User: The target is a DUF427 domain-containing protein from Sordariomyceta.

Target sequence: MSIRKLNVQTFPRPPLVERAPRHIQIKWHGQLIADVPPGEAYWVLETHHPPTYYIPPSLVRLPLATTPRSTFCEWKGTATYYSIMSPISAAETISNRIWAYNEPAKGYEAIKGYLAFYASPWECYVDGERAQPQPGDFYGGWVTSDVEGVVKGQWGTWDPVL

Starting nanobody, numbered sequentially along its chain: QWQLVESGGGLVQAGGSLRLSCTASGFTIRNKMLGWYRQTAGNEREWVALINQEDFTLYADSVKGRFTISRDNAKNTVYLQMNSLKPEDTAVYYCTAFELVGVIVTKEYWGQGTPVTVSS

Model: All structures and binding effects here are computed predictions, not measurements.

User: Characterise the binding outcome of Phe56Tyr + Ile104Met in the nanobody.

Model: Greatly impaired binding is predicted. In the parent, the best design so far, CDR2's Phe56 rests against target Arg61, and CDR3's Ile104 against target Leu64 and Tyr82. The mutant cannot be placed reliably, so contacts cannot tell which edit is responsible.

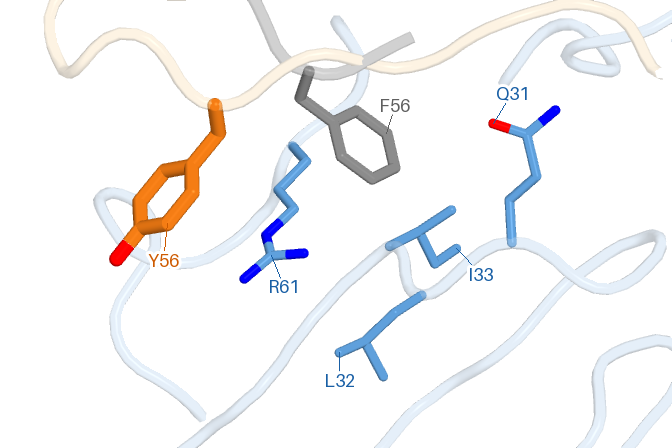
Phe56Tyr, with the old side chain gray, the new one orange, and target Gln31, Ile33 and Arg61 blue. Here and below, any dashes link polar atoms that lie close in one sampled model; some don't hold up in repeat predictions, and the text doesn't count them.

User: I only have budget for mutants that improve binding. Does Ile104Phe qualify?

Model: It doesn't; predicted binding falls sharply. No dependable complex emerges. A rigid aromatic ring may be too bulky where isoleucine meets target Leu64 and Tyr82.

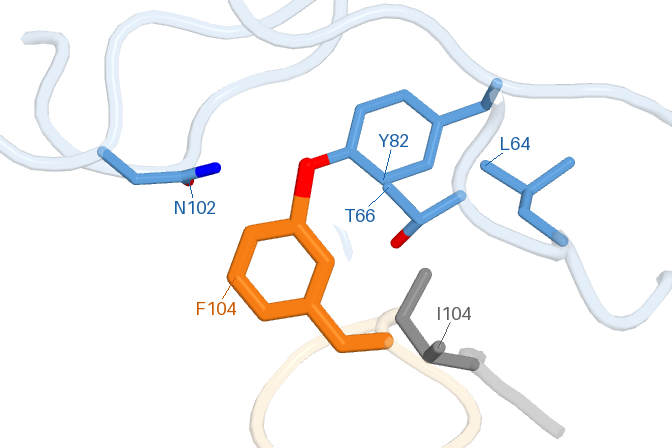
Ile104Phe beside target Leu64, Thr66 and Tyr82.

User: How is the thermodynamic favourability of binding affected by Leu58Gln + Val103Tyr?

Model: It is predicted to drop steeply. The parent's Leu58 touches target Gln31, while its Val103 lies against target Val60 and Leu64, forming a backbone-to-backbone hydrogen bond with the latter. Tyrosine might crowd that pairing, but the mutant's placement is uncertain and the edits are not separated.

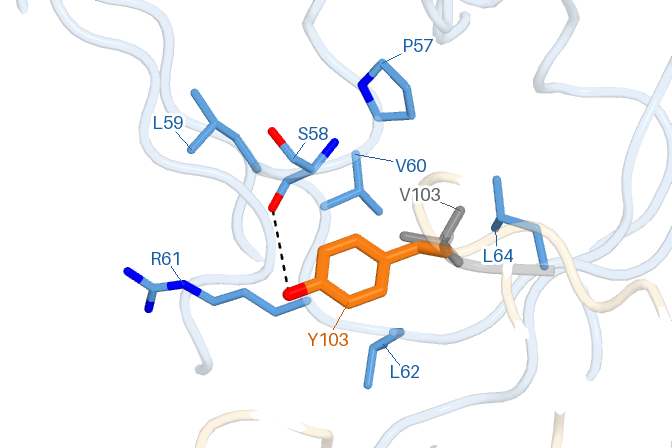
Val103Tyr near target Pro57, Val60 and Leu64.

User: Characterise the outcome of Ile104Val.

Model: Essentially unchanged binding is predicted, so the parent stays. Valine keeps the contact with target Tyr82 but no longer reaches target Leu64, and binder Trp47 leaves target His29. A slightly smaller branched side chain seems tolerated.

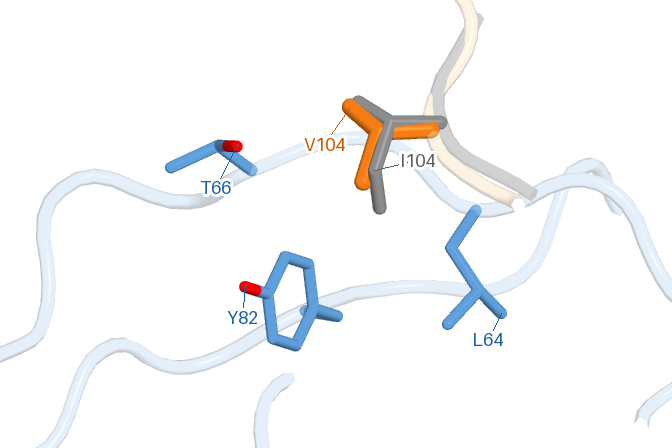
Ile104Val beside target Leu64, Thr66 and Tyr82.

User: Does Phe56Tyr + Phe98Leu qualify for my budget?

Model: It qualifies; predicted binding rises greatly, and this becomes the parent. Binder Tyr56 lies against target Arg61, as phenylalanine does. In CDR3, residue 98 moves from target Ser86 to Pro63, while binder Trp47 loses target His29. Proline's nonpolar ring plausibly suits leucine, though neither edit can take the credit alone.

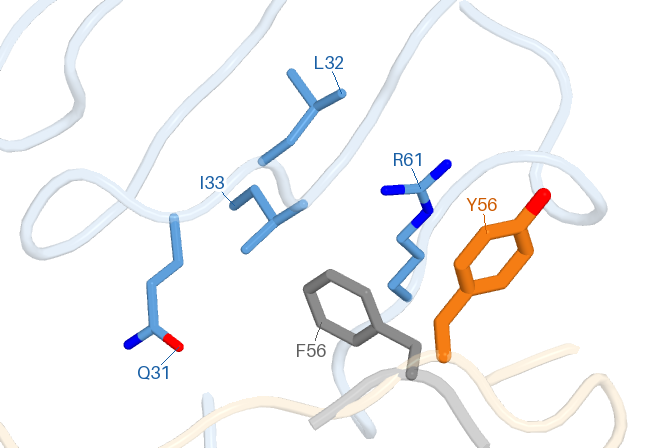
Phe56Tyr near target Gln31, Ile33 and Arg61.

User: How does Val105Ile + Glu108Gln affect the favourability of binding?

Model: It goes far down in the prediction. Binder Ile105 retains valine's contact with target Pro63 and backbone bond to Leu64, and adds packing against Leu64. However, the parent's Glu108 hydrogen-bonds to target Ser86 and touches Ile88, whereas neutral glutamine finds no lasting partner. Binder Asp61 also loses its hydrogen bond to target His29. These losses may outweigh the added packing.

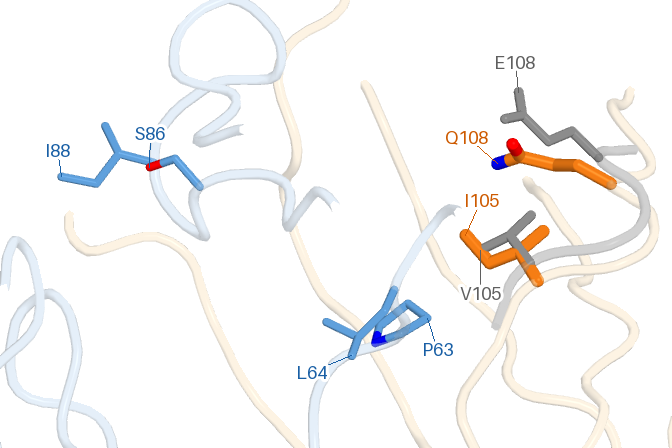
Val105Ile + Glu108Gln with target Pro63, Leu64, Ser86 and Ile88.

User: Characterise the binding outcome of Leu58Phe.

Model: Improved binding is predicted, and the edit is carried forward. Phenylalanine keeps leucine's contacts with target Gln31, Ile33 and Leu62 and also reaches Arg61. Binder Asn52 gains a hydrogen bond to that arginine's backbone, although binder Asp61 and Lys64 lose some packing. The broad ring probably covers this patch more fully.

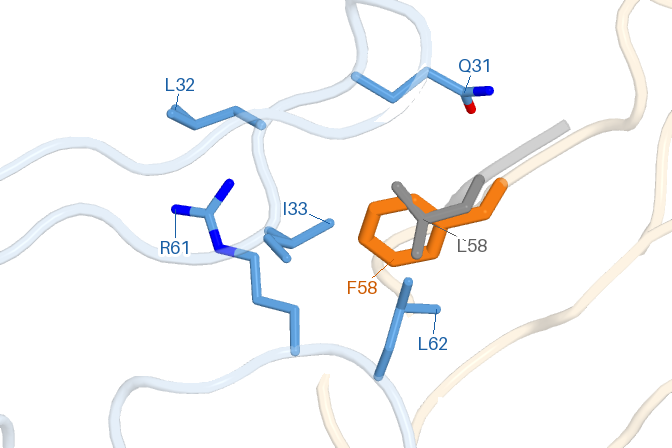
Leu58Phe among target Gln31, Ile33, Arg61 and Leu62.

User: Does Met33Leu + Asn52Gln qualify as an improvement?

Model: It doesn't; modelled binding is much weaker. In CDR1, Met33 touches target Leu62 and Pro63, but leucine reaches only Pro63, which binder Leu98 now leaves. Binder Gln52 leans on target Arg61 without asparagine's hydrogen bond, perhaps because the longer side chain misplaces its amide.

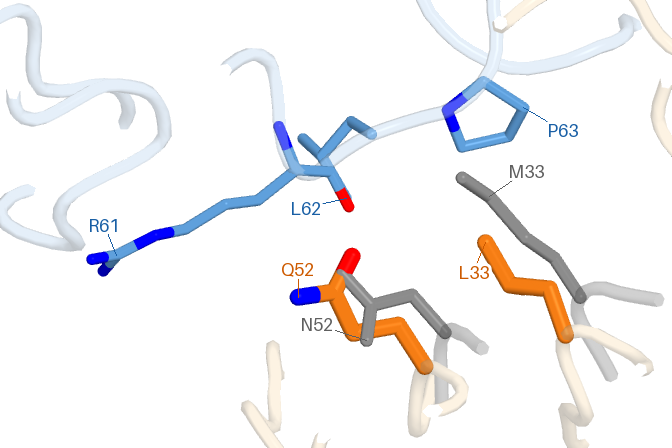
Met33Leu + Asn52Gln with target Arg61, Leu62 and Pro63.

User: What happens to the favourability of binding with Met33Tyr + Phe58Asp?

Model: It is expected to fall drastically. With no trustworthy structure for the mutant, the reasons are conjecture. Aspartate replaces a ring with a charge beside the target's hydrophobic Ile33 and Leu62, and tyrosine may crowd target Pro63.

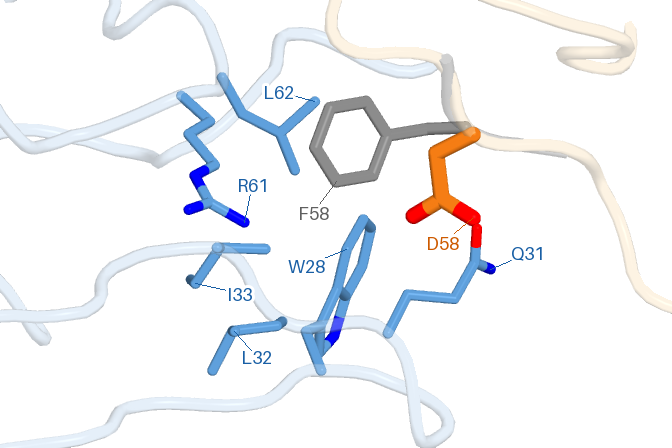
Phe58Asp laid onto the parent's pose, near target Gln31, Ile33, Arg61 and Leu62.

User: Characterise the outcome of Ile104Met + Val105Ile.

Model: Impaired binding is predicted. Binder Met104 extends beyond target Leu64 and Tyr82 to Ala65 and Thr66. Binder Ile105 touches target Pro63 and Ser86, but the backbone bond from this position to target Leu64 disappears. Wider side-chain contact apparently does not make up for disturbed backbone pairing.

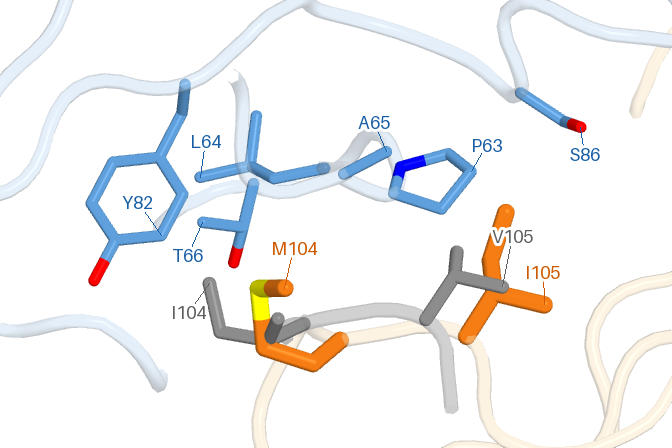
Ile104Met + Val105Ile with target Pro63, Leu64, Tyr82 and Ser86.

User: Does Phe58Val earn a place in my budget?

Model: It doesn't; predicted binding drops heavily. Valine keeps target Gln31 and Leu62 but misses Ile33 and Arg61, and binder Asn52 loses its hydrogen bond. Valine is probably too short to span the patch.

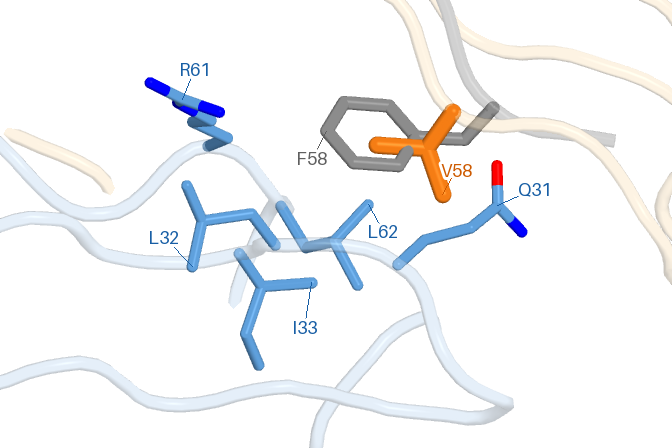
Phe58Val among target Gln31, Ile33, Arg61 and Leu62.

User: How is thermodynamic favourability affected by Met33Ala + Val105Ile?

Model: It is predicted to go up, making this the parent. Binder Ala33 gives up target Leu62 and only grazes Pro63. Binder Ile105 keeps the backbone bond and spreads from target Pro63 onto Leu64, Ala65 and Met85, while binder Asp61 and Lys64 regain their packing. The earlier Ile105 mutants retain Met33, so alanine may make room for isoleucine, although their other edits cloud the comparison.

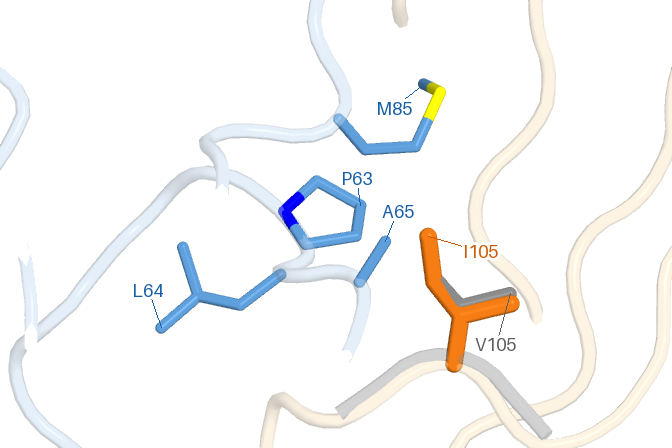
Val105Ile against target Pro63, Leu64, Ala65 and Met85.

User: Characterise the binding outcome of Tyr56Met + Ile105Leu.

Model: Impaired binding is expected. Binder Met56 still meets target Arg61. Binder Leu105 holds the backbone bond but packs only against target Ala65, losing Pro63, Leu64 and Met85. Isoleucine's branching close to the backbone may fit better, and removing the ring at binder position 56 could also matter.

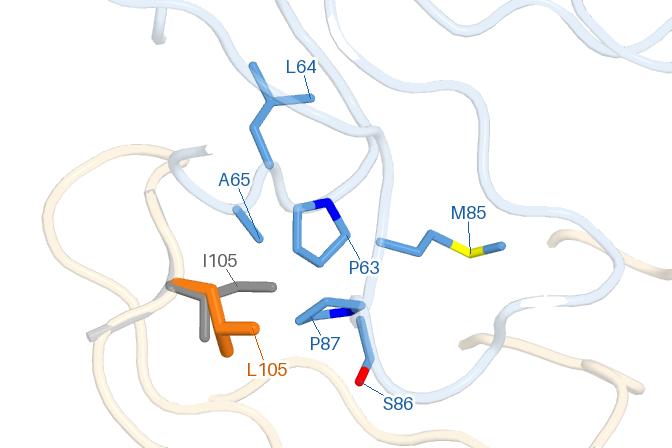
Ile105Leu beside target Pro63, Leu64, Ala65 and Met85.

User: On the same budget, does Asn52Arg + Tyr56Thr qualify?

Model: It doesn't; computed binding is far weaker. Binder Arg52 trades the hydrogen bond to target Arg61's backbone for a contact that brings positive charges together, probably causing repulsion. The short Thr56 no longer holds onto the target, and binder Phe58 loses target Ile33.

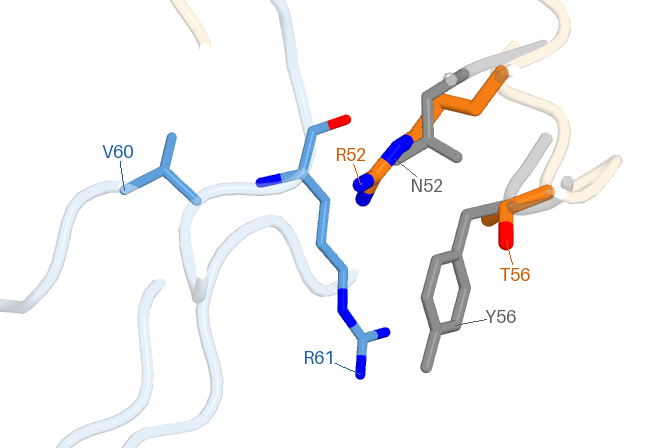
Asn52Arg + Tyr56Thr near target Val60 and Arg61.

User: How does Tyr59His + Val103Trp affect the favourability of binding?

Model: It plunges in the prediction, and no convincing bound arrangement appears. The parent's Tyr59 makes a backbone hydrogen bond with target Gln31, and its Val103 nestles against target Val60, Pro63 and Leu64. As with Val103Tyr, a large ring may not fit, but neither aromatic edit is tested alone.

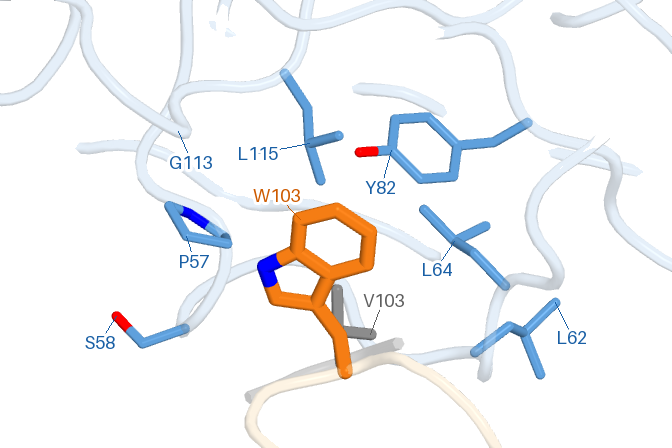
Val103Trp near target Pro57, Leu62, Leu64 and Tyr82.

User: Characterise the outcome of Phe58Leu.

Model: Impaired binding is predicted. Leucine keeps target Gln31 and Leu62 but loses Ile33 and Arg61. Farther away, binder Val103 leaves target Val60 and binder Ile105 leaves target Ala65, suggesting that the ring also helps seat CDR3.

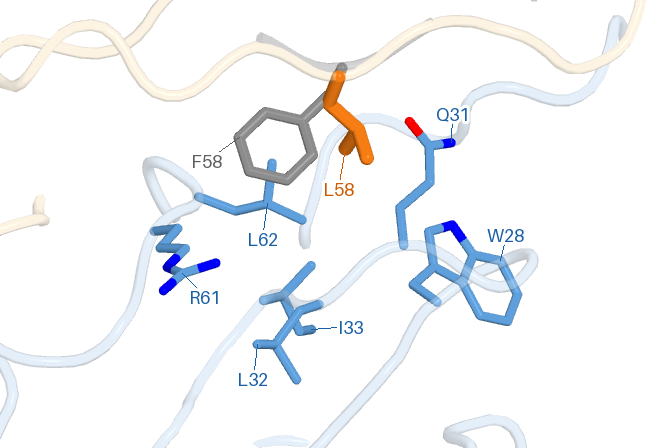
Phe58Leu among target Gln31, Ile33, Arg61 and Leu62.

User: Which design ranks best overall?

Model: The one carrying Met33Ala + Phe56Tyr + Leu58Phe + Phe98Leu + Val105Ile. It is predicted to bind far better than the start, with a confidently modelled interface.

Its sequence: QWQLVESGGGLVQAGGSLRLSCTASGFTIRNKALGWYRQTAGNEREWVALINQEDYTFYADSVKGRFTISRDNAKNTVYLQMNSLKPEDTAVYYCTALELVGVIITKEYWGQGTPVTVSS

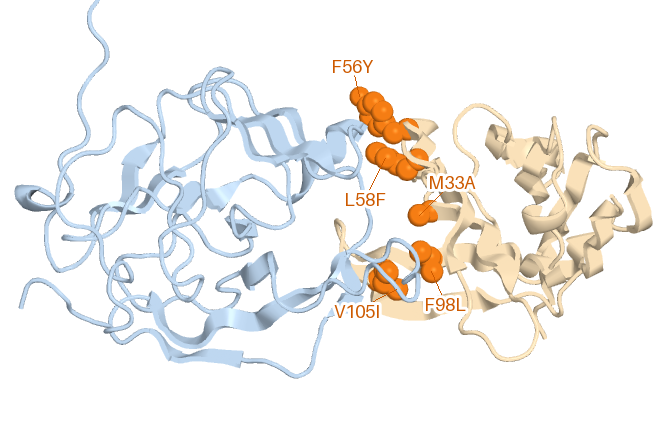
The whole final complex, with the target pale blue, the binder pale orange and side chains that differ from the start as orange spheres.

User: What does this target want from a binder?

Model: The predictions favour aliphatic CDR3 side chains around target Pro63 and Leu64: Leu98, Val103, isoleucine or valine at 104, and Ile105 paired with a small Ala33 in CDR1. Binder residues 103 and 105 should keep their backbone bonds to target Leu64.

In CDR2, the clearest preference is at 58, where phenylalanine spans target Gln31, Ile33, Arg61 and Leu62 and outranks leucine and especially valine. Binder Asn52 and Tyr56 engage target Arg61, though their support comes only from paired edits. Framework Asp61 and Lys64 add hydrogen bonds to target His29.

The predictions disfavour phenylalanine at binder position 104 and smaller side chains at 58. Paired edits also caution, less firmly, against large rings at 103, methionine at 104, negative charge at 58, longer or positive side chains at 52, and replacing Glu108 with glutamine.